A bare aromatic ring ringed by charged side chains of both signs is awkward to bind. The ring wants close, greasy contact, while its neighbors want polar partners of the correct charge. A binder has to satisfy both at once.

That is the site on our target, the C-terminal domain of the sporulation initiation factor Spo0A from Evtepia gabavorous. Everything here, structures and changes in binding alike, comes from computation; nothing has been measured at the bench.

Target sequence: MNAIIQDIMRPFGVTPRYAGFPMLVASVELYLEDPNRLSAVIDEIYKPAAKRCRCTSDNVERNIRTIIQQAWRKDPAKLREMAGYTLFTYPKVSEFIEIIAREAEKRKKSSV

The binder is a 64-residue minibinder, two helices joined by a glycine-rich loop.

Starting design: NEFERLRREYLQALRDLDEKEREFRRRGGGESAREFRQQRQEIINNYRLFLREYEREYRRRHFQ

This is the structural model for those sequences.
Amino acid sequence: MNAIIQDIMRPFGVTPRYAGFPMLVASVELYLEDPNRLSAVIDEIYKPAAKRCRCTSDNVERNIRTIIQQAWRKDPAKLREMAGYTLFTYPKVSEFIEIIAREAEKRKKSSV
Amino acid sequence: NEFERLRREYLQALRDLDEKEREFRRRGGGESAREFRQQRQEIINNYRLFLREYEREYRRRHFQ
């Protein structure tokens, strides 16, 4: 999963050196295990991701938001294309997790 | 109609931002009122841009 998300994020100038990168990976993995986790994103995504990354749930949210803002600034058209619906501003963290998870699953099915 | 879909998505984006602002205010959150105003303005500006681009494409397809 980490390598797939690296490839997804590379065109946006986001690398594993971003503090939020491992937090994003953990959050996407948690979502893919149970999509219903987005119903209570703090308790079901941020807190478990924070435990895996040895940080706080607030750190998870803020550092993923930094990644989202970078991606939106770098190539908003590409982010809109991946979303498959109209984005008028950078997406919420929950929306971004869904967008990346869908792209990652698509690429996993297409891997050689 | 595609114009109506864009309008609905725009209005929903504004509602979502307003809900996010209310949530942050209740939590004593770190995002300032200025940042929410800037994000709201971005939504408005992008709606106007997408509307113009969509109208231009519609005219190109139907009046060329």
């Amino acid at each position: 999963m980490n390598a797939i998300i690296q490839d997804i994020m590379r065109p946006f100038g986001v690398t594993p050196r971003y503090a939020g990168f491992p937090m994003l990976v953990a959050s996407v993995e948690l979502y893919l295990e149970d999509p219903n986790r987005l119903s209570a994103v703090i308790d079901e995504i941020y807190k478990p991701a924070a435990k895996r990354c040895r940080c706080t749930s607030d750190n998870v949210e803020r550092n993923i938001r930094t990644i989202i803002q970078q991606a939106w600034r770098k190539d908003p058209a590409k982010l809109r294309e991946m979303a498959g619906y109209t984005l008028f501003t950078y997406p919420k963290v929950s929306e971004f997790i869904e967008i990346i998870a869908r792209e990652a699953e698509k690429r996993k099915k297409s891997s050689v | 109609n595609e114009f109506e879909r864009l309008r609905r998505e725009y209005l929903q984006a504004l509602r979502d931002l307003d809900e996010k602002e209310r949530e942050f205010r209740r939590r004593g959150g770190g995002e300032s009122a200025r940042e929410f105003r800037q994000q709201r303005q971005e939504i408005i500006n992008n709606y106007r841009l997408f509307l113009r681009e969509y109208e231009r494409e519609y005219r190109r397809r139907h009046f060329q």

On the target, Phe88 is the central ring, flanked by Thr86, Thr89 and Tyr90. Around it lie Asp58, Glu61 and Glu95, which are acidic, and Arg62, Arg65, Arg80 and Lys92, which are basic. The binder's helix 1 and helix 2 both press on Phe88, and its loop reaches toward Glu61.

## Step 1: positions 13 and 43

The first mutations are Ala13 to Ile, on helix 1, and Ile43 to Gly, on helix 2. Ala13 rests against the target's Phe88; Ile43 covers Phe88 and Thr89. Is binding to the target preserved in this double variant?

No, it's predicted to be reduced, so the starting design remains the working design. The model can't place the variant with confidence, so there are no new contacts to read. One likely factor is bulk: it grows at 13 and vanishes at 43, upsetting the fit around Phe88.

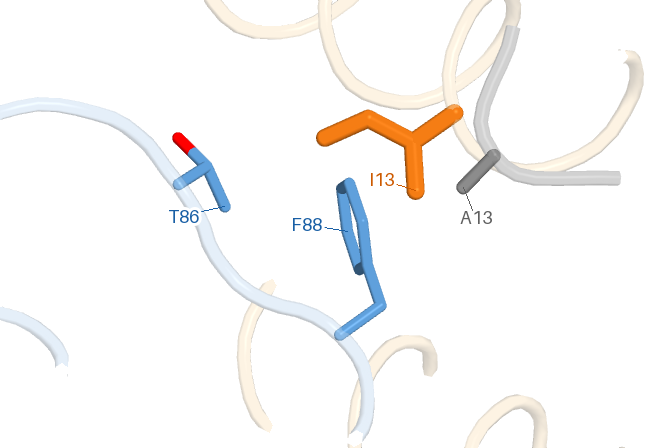
Ala13 to Ile, with the variant laid onto the earlier design's pose: the old side chain is gray, the new one orange, and the target's Thr86 and Phe88 blue. Dashes in these pictures mark polar contacts in a single prediction; only those that persist from model to model count as bonds in the text.

## Step 2: positions 6 and 16

Next come two helix 1 mutations, Leu6 to Ile and Asp16 to Glu. Leu6 packs against the target's Phe88. Asp16 sits near the target's Glu95, acid facing acid. Is this pair bad news for binding?

Yes, predicted binding suffers, and neither mutation is kept. Again no trustworthy placement comes back. Glu16 keeps the negative charge, so it presumably does nothing to ease the clash with Glu95, though the step can't say which mutation costs more.

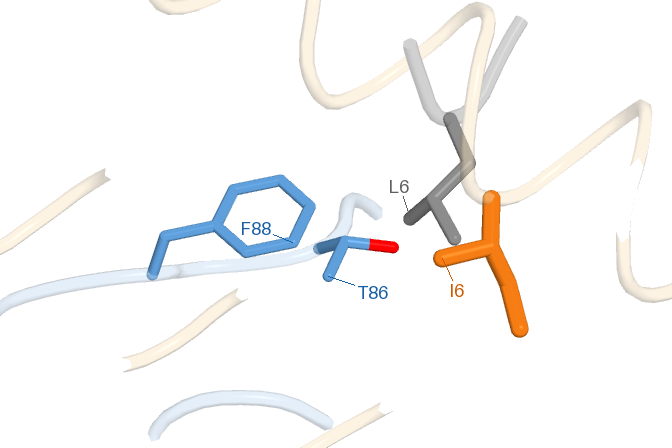
Leu6 to Ile, beside the target's Thr86 and Phe88.

## Step 3: positions 10, 24 and 39

Three mutations arrive together: Tyr10 to Phe and Phe24 to Ser on helix 1, and Gln39 to Arg on helix 2. Tyr10 packs on Phe88, Phe24 has no steady contact with the target, and Gln39 hydrogen-bonds to Thr89 while resting on Thr89 and Tyr90. If the binder carried all three, would its binding to the target get stronger?

No, the prediction is that it would weaken instead, and the working design is unchanged. The variant's pose is too uncertain to interpret. Arg39 is longer than Gln and charged, which may suit the spot by Thr89 and Tyr90 poorly, but the blame can't be divided.

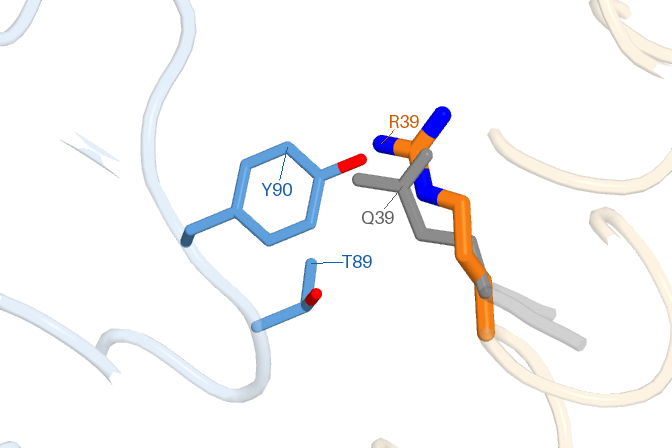
Gln39 to Arg, beside the target's Thr89 and Tyr90.

## Step 4: positions 27 and 50

Here the mutations are Arg27 to Lys, in the loop, and Phe50 to Trp, on helix 2. Arg27 forms a salt bridge with the target's Glu61. Phe50 packs against Arg80, Thr86 and Phe88. Does this pair reduce the binder's affinity for the target?

Yes, the model expects it to, and both mutations are dropped. No reliable pose shows where the new side chains go. Lys keeps the positive charge, so charge alone doesn't account for the loss; Trp is larger than Phe and may not fit the same space.

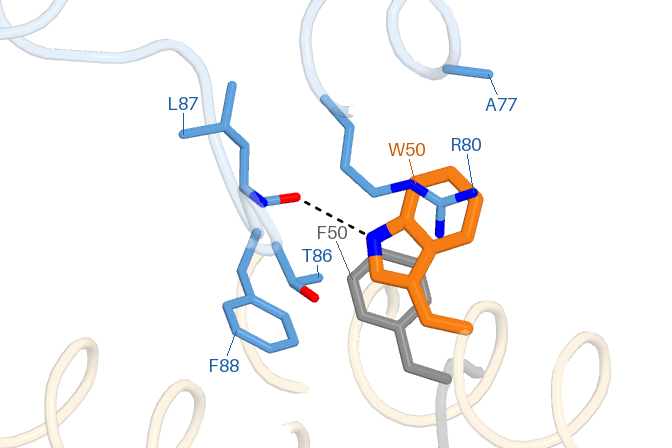
Phe50 to Trp, among the target's Ala77, Arg80, Thr86, Leu87 and Phe88.

## Step 5: positions 42 and 50

Both mutations now fall on helix 2: Glu42 to Asp and Phe50 to Arg. Glu42 hydrogen-bonds to the target's Trp72 and Thr89 and packs on both, while Phe50 still covers Arg80, Thr86 and Phe88. Does the double mutation make the binder–target association less stable?

Yes, it is predicted to become less stable, and the working design stays put. The contacts can't be compared, because the model is unsure of the complex. Asp is shorter than Glu and may fall short of Trp72 and Thr89, while Arg50 would put a positive charge near Arg80.

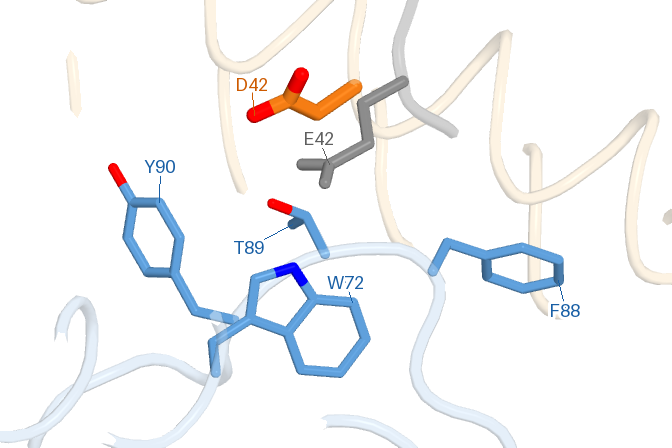
Glu42 to Asp, beside the target's Trp72, Phe88, Thr89 and Tyr90.

## Step 6: positions 16 and 24

Position 16 returns with a different replacement, Asp16 to Ser, alongside Phe24 to Ser. Asp16 is the acid close to Glu95; Phe24 has no steady contact. Is binding to the target preserved in this variant?

Preserved and, by prediction, improved, so both mutations enter the working design. Ser16 now hydrogen-bonds to the target's Lys92, while Ser24 still touches nothing steadily. Elsewhere, Gln39 no longer packs on Thr89. Removing a negative charge from beside Glu95 probably helps, though Phe24 to Ser could contribute too.

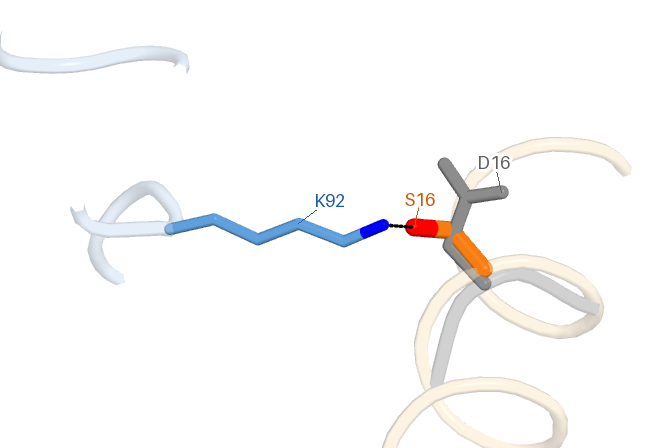
Asp16 to Ser, beside the target's Lys92.

## Step 7: positions 10 and 30

Tyr10 to Phe is tried again, this time with Gly30 to Ser in the loop. Tyr10 lies on Phe88, and Gly30 only grazes the target's Arg62 and Arg65. Is this combination bad news for binding?

Yes, predicted binding suffers, and neither mutation is carried forward. Yet the contacts look healthy: Phe10 still packs on Phe88, and Ser30 gains a hydrogen bond to Arg65. The listed contacts don't explain the loss. One visible bond gained is no guarantee of a better complex.

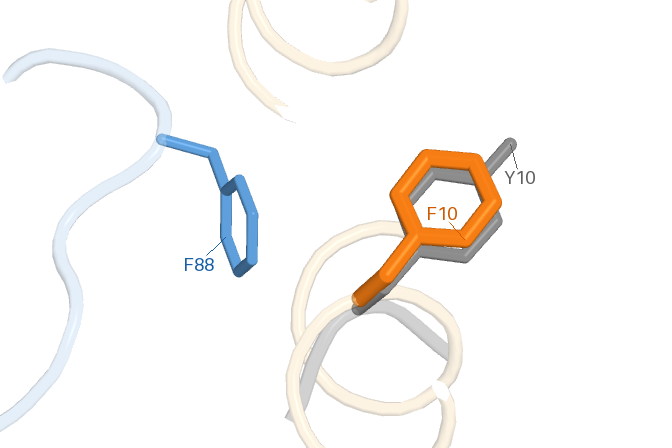
Tyr10 to Phe, beside the target's Phe88.

## Step 8: positions 20 and 31

The mutations are Lys20 to Glu, on helix 1, and Glu31 to Ile, in the loop. Lys20 has no steady contact in the working design, though in the starting one it sat close to Arg65, positive near positive. Glu31 packs on Arg65 and hydrogen-bonds to Tyr90. If the binder carried both, would its binding to the target get stronger?

Yes, it is predicted to, and both mutations join the working design. Glu20 lightly meets Arg65 and Lys92, and Ile31 keeps its packing on Arg65 but gives up the bond to Tyr90. An acid facing two basic residues is a sensible match, although the pair's gain can't be split.

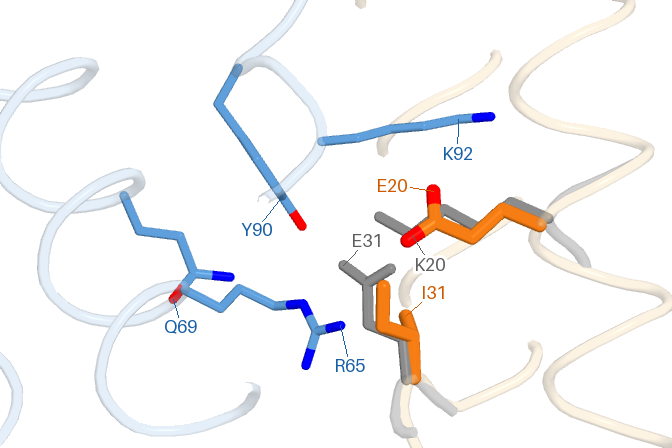
Glu31 to Ile and Lys20 to Glu, beside the target's Arg65, Gln69, Tyr90 and Lys92.

## Step 9: positions 30 and 39

Gly30 to Ser comes back, now with Gln39 to Met. Gly30 has no steady contact at this point, while Gln39 hydrogen-bonds to Thr89 and Tyr90 and packs on Tyr90. Does the pair reduce the binder's affinity for the target?

Yes, and the predicted drop is large, so the working design stands. Ser30 does pack on Arg62 and hydrogen-bond to Arg65. Met39 still rests on Tyr90 but loses both hydrogen bonds, as its side chain has no good polar group to offer. That is a plausible cause, not an isolated one.

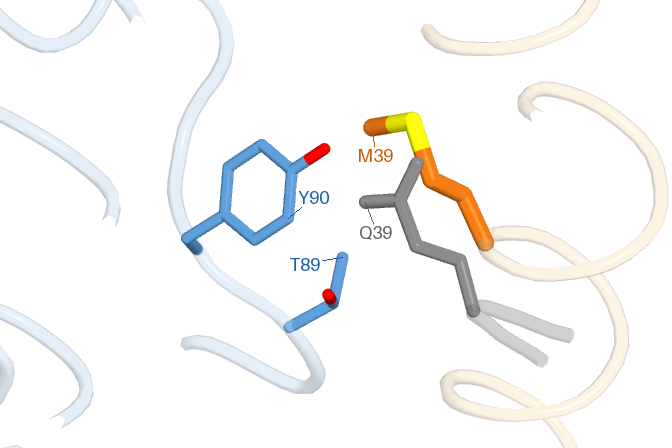
Gln39 to Met, beside the target's Thr89 and Tyr90.

## Step 10: positions 10, 45 and 51

Tyr10 to Phe appears once more, with Asn45 to Glu and Leu51 to Arg on helix 2. Tyr10 packs on Phe88; Asn45 and Leu51 have no steady contact with the target. Does the triple mutation make the association less stable?

No, it is predicted to become far more stable, and all three mutations are kept. Phe10 still covers Phe88, and Glu45 and Arg51 touch nothing steadily. The visible gains lie elsewhere: the backbone of Gly29 hydrogen-bonds to Asp58 and Arg65, and Gln39 packs on Thr89 again, though it loses its bond to Tyr90. The contacts don't show which mutation drives the jump.

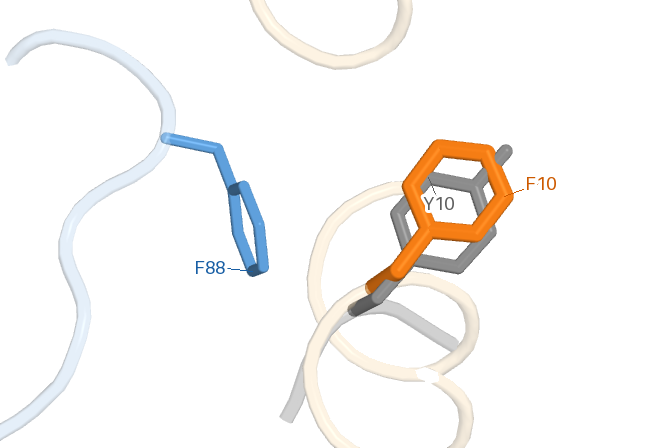
Tyr10 to Phe, beside the target's Phe88.

## Step 11: positions 5 and 16

Two helix 1 mutations follow, Arg5 to Ala and Ser16 to Asn. Arg5 has no steady contact, and Ser16 holds its hydrogen bond to Lys92. Is binding to the target preserved in this variant?

Yes, essentially preserved, according to the prediction. With no gain, the working design keeps Arg5 and Ser16. Ala5 is as idle as Arg5 was, and Asn16 trades the Lys92 bond for a glancing contact with Glu95. Asn, like Ser, is polar and uncharged, which may be why it is tolerated.

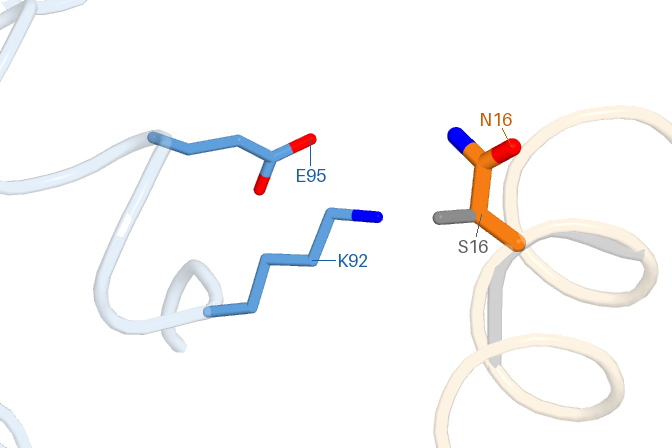
Ser16 to Asn, beside the target's Lys92 and Glu95.

## Step 12: positions 16 and 50

Now Ser16 to Trp is paired with Phe50 to Glu. Ser16 bonds to Lys92, and Phe50 packs on Arg80, Thr86 and Phe88. Is this pair bad news for binding?

Yes, very: predicted binding falls sharply, and both are discarded. The model no longer settles on a dependable pose. Trp is far bulkier than Ser, and Glu swaps an aromatic ring for a charge next to Phe88, so either could plausibly do harm.

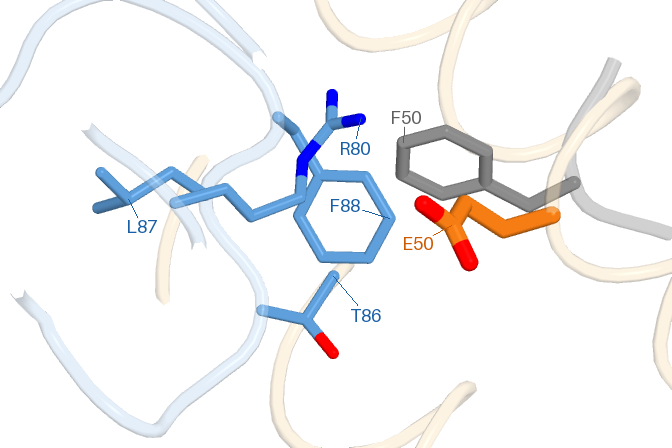
Phe50 to Glu, among the target's Arg80, Thr86, Leu87 and Phe88.

## Step 13: positions 10, 29 and 32

The mutations are Phe10 to Ile on helix 1, with Gly29 to Asn and Ser32 to Tyr in the loop region. Phe10 packs on Phe88, Gly29's backbone bonds to Asp58 and Arg65, and Ser32 just brushes Arg62. If the binder carried all three, would its binding to the target get stronger?

No, it is predicted to weaken greatly, so nothing is carried forward. Ile10 still packs on Phe88, Tyr32 packs on Arg62 and Arg65, and Glu35 gains a salt bridge with Arg65. But Asn29 loses both backbone bonds and only skims Asp58 and Glu61, a loss that may outweigh the gains.

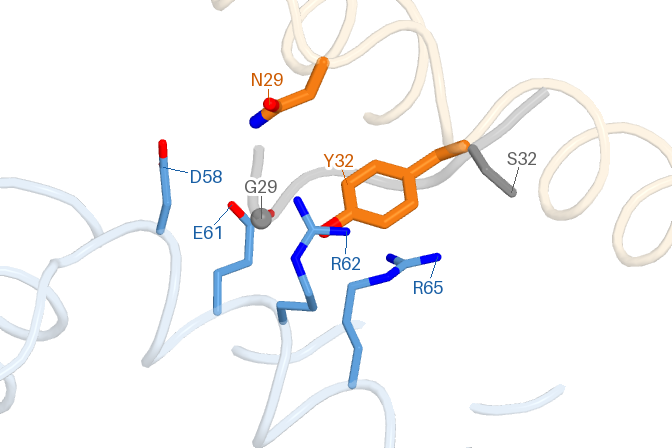
Gly29 to Asn and Ser32 to Tyr, with the old binder laid onto the new pose, near the target's Asp58, Glu61, Arg62 and Arg65.

## Step 14: positions 20 and 29

Gly29 to Asn returns alongside Glu20 to Arg. In the working design, Glu20 forms a salt bridge with Arg65 and packs on Lys92, while Gly29 makes its two backbone bonds. Does this pair reduce the binder's affinity for the target?

Yes, by a wide margin in the prediction, and the working design holds. Arg20 still packs on Lys92 without the salt bridge, and Asn29 bonds to Glu61 instead. Arg27 picks up a salt bridge with Asp58, but Ser16 loses Lys92 and Glu35 loses Gln69. Putting a positive charge among basic residues is a likely part of the problem.

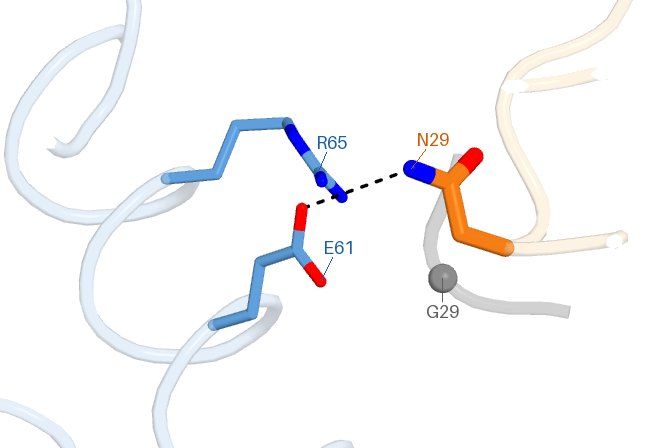
Gly29 to Asn, with the old binder laid onto the new pose, near the target's Glu61 and Arg65.

## Step 15: positions 20 and 42

Glu20 to Lys restores the starting residue, and Glu42 to Ala comes with it. Glu20 pairs with Arg65; Glu42 bonds to and packs on Trp72 and Thr89. Does the double mutation make the association less stable?

Yes, it is predicted to be much less stable, and both are rejected. The binder settles in a different pose, where Lys20 hydrogen-bonds to the backbone of Gly84 and Ala42 packs on Tyr85 and Glu95. Ala has no polar group to replace Glu42's hydrogen bonds, which may help explain why the original arrangement is lost.

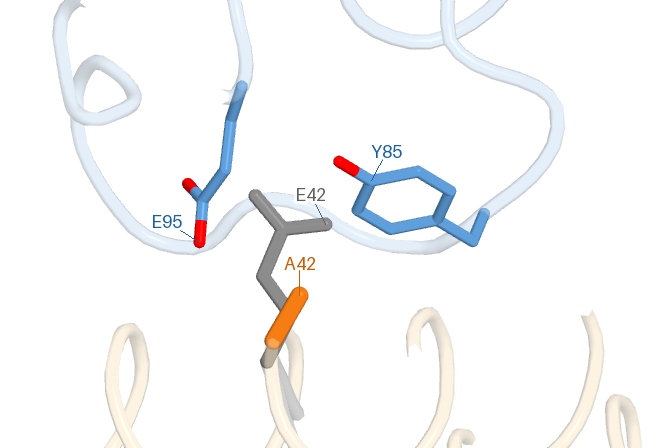
Glu42 to Ala, with the old binder laid onto the new pose, near the target's Tyr85 and Glu95.

## Step 16: positions 30 and 42

Gly30 to Trp joins Glu42 to Pro. Gly30's backbone hydrogen-bonds to Arg62, and Glu42 keeps its contacts with Trp72 and Thr89. Is binding to the target preserved in this variant?

No, it's predicted to be greatly reduced, and the working design is left as it was. No credible pose emerges. Pro tends to disrupt helices and can't supply Glu42's polar contacts, so it is a reasonable suspect, with the bulky Trp30 another.

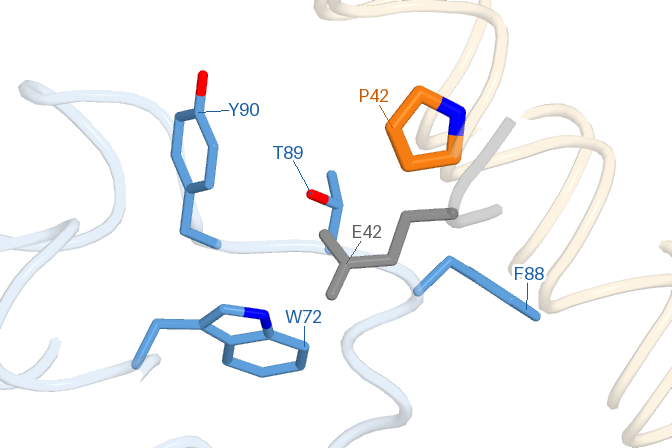
Glu42 to Pro, beside the target's Trp72, Phe88, Thr89 and Tyr90.

## What this target wants from a binder

The best design is the one from step 10. It differs from the start by Tyr10 to Phe, Asp16 to Ser, Lys20 to Glu, Phe24 to Ser, Glu31 to Ile, Asn45 to Glu and Leu51 to Arg, and its predicted binding is far better.

Final design: NEFERLRREFLQALRSLDEEERESRRRGGGISAREFRQQRQEIIENYRLFRREYEREYRRRHFQ

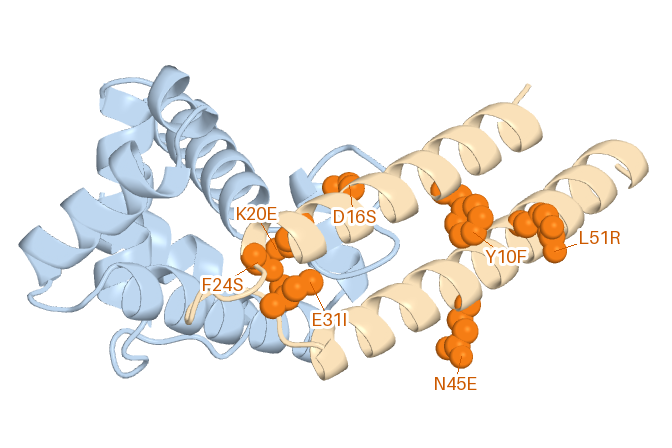
The whole final complex, with the target pale blue, the binder pale orange, and the side chains that differ from the start shown as orange spheres.

The predictions favor a greasy cradle around the target's Phe88, built from binder residues Leu6, Phe10, Ala13, Ile43, Tyr47 and Phe50. Position 50 looks best as Phe: Trp, Arg and Glu all appear only in weaker variants, though always with a partner mutation. Position 10 is less clear, since Phe occurs in both losing and winning combinations.

Beside the cradle, polar side chains of the right length seem to matter. Glu42 serves Trp72 and Thr89, and Asp, Ala and Pro all come with losses. Gln39 serves Thr89 and Tyr90, and neither Arg nor Met does well in its place. Asn46 bonds to the backbone of Phe88 but was never varied.

On the charged rim, the predictions favor matching opposites: Glu20 toward Arg65, Arg27 toward Glu61, Glu35 toward Arg62. They favor a small, uncharged polar residue at 16, near Lys92 and Glu95, and Ile at 31 against Arg65. In the loop, Gly29 and Gly30 bond through their backbones, and every variant that replaced either one lost ground.

What to avoid, then, is an acid beside Glu95, a base beside Arg65 and Lys92, and side chains added to those glycines. Most of these mutations were tested in company, so treat each as a strong hint rather than a settled rule.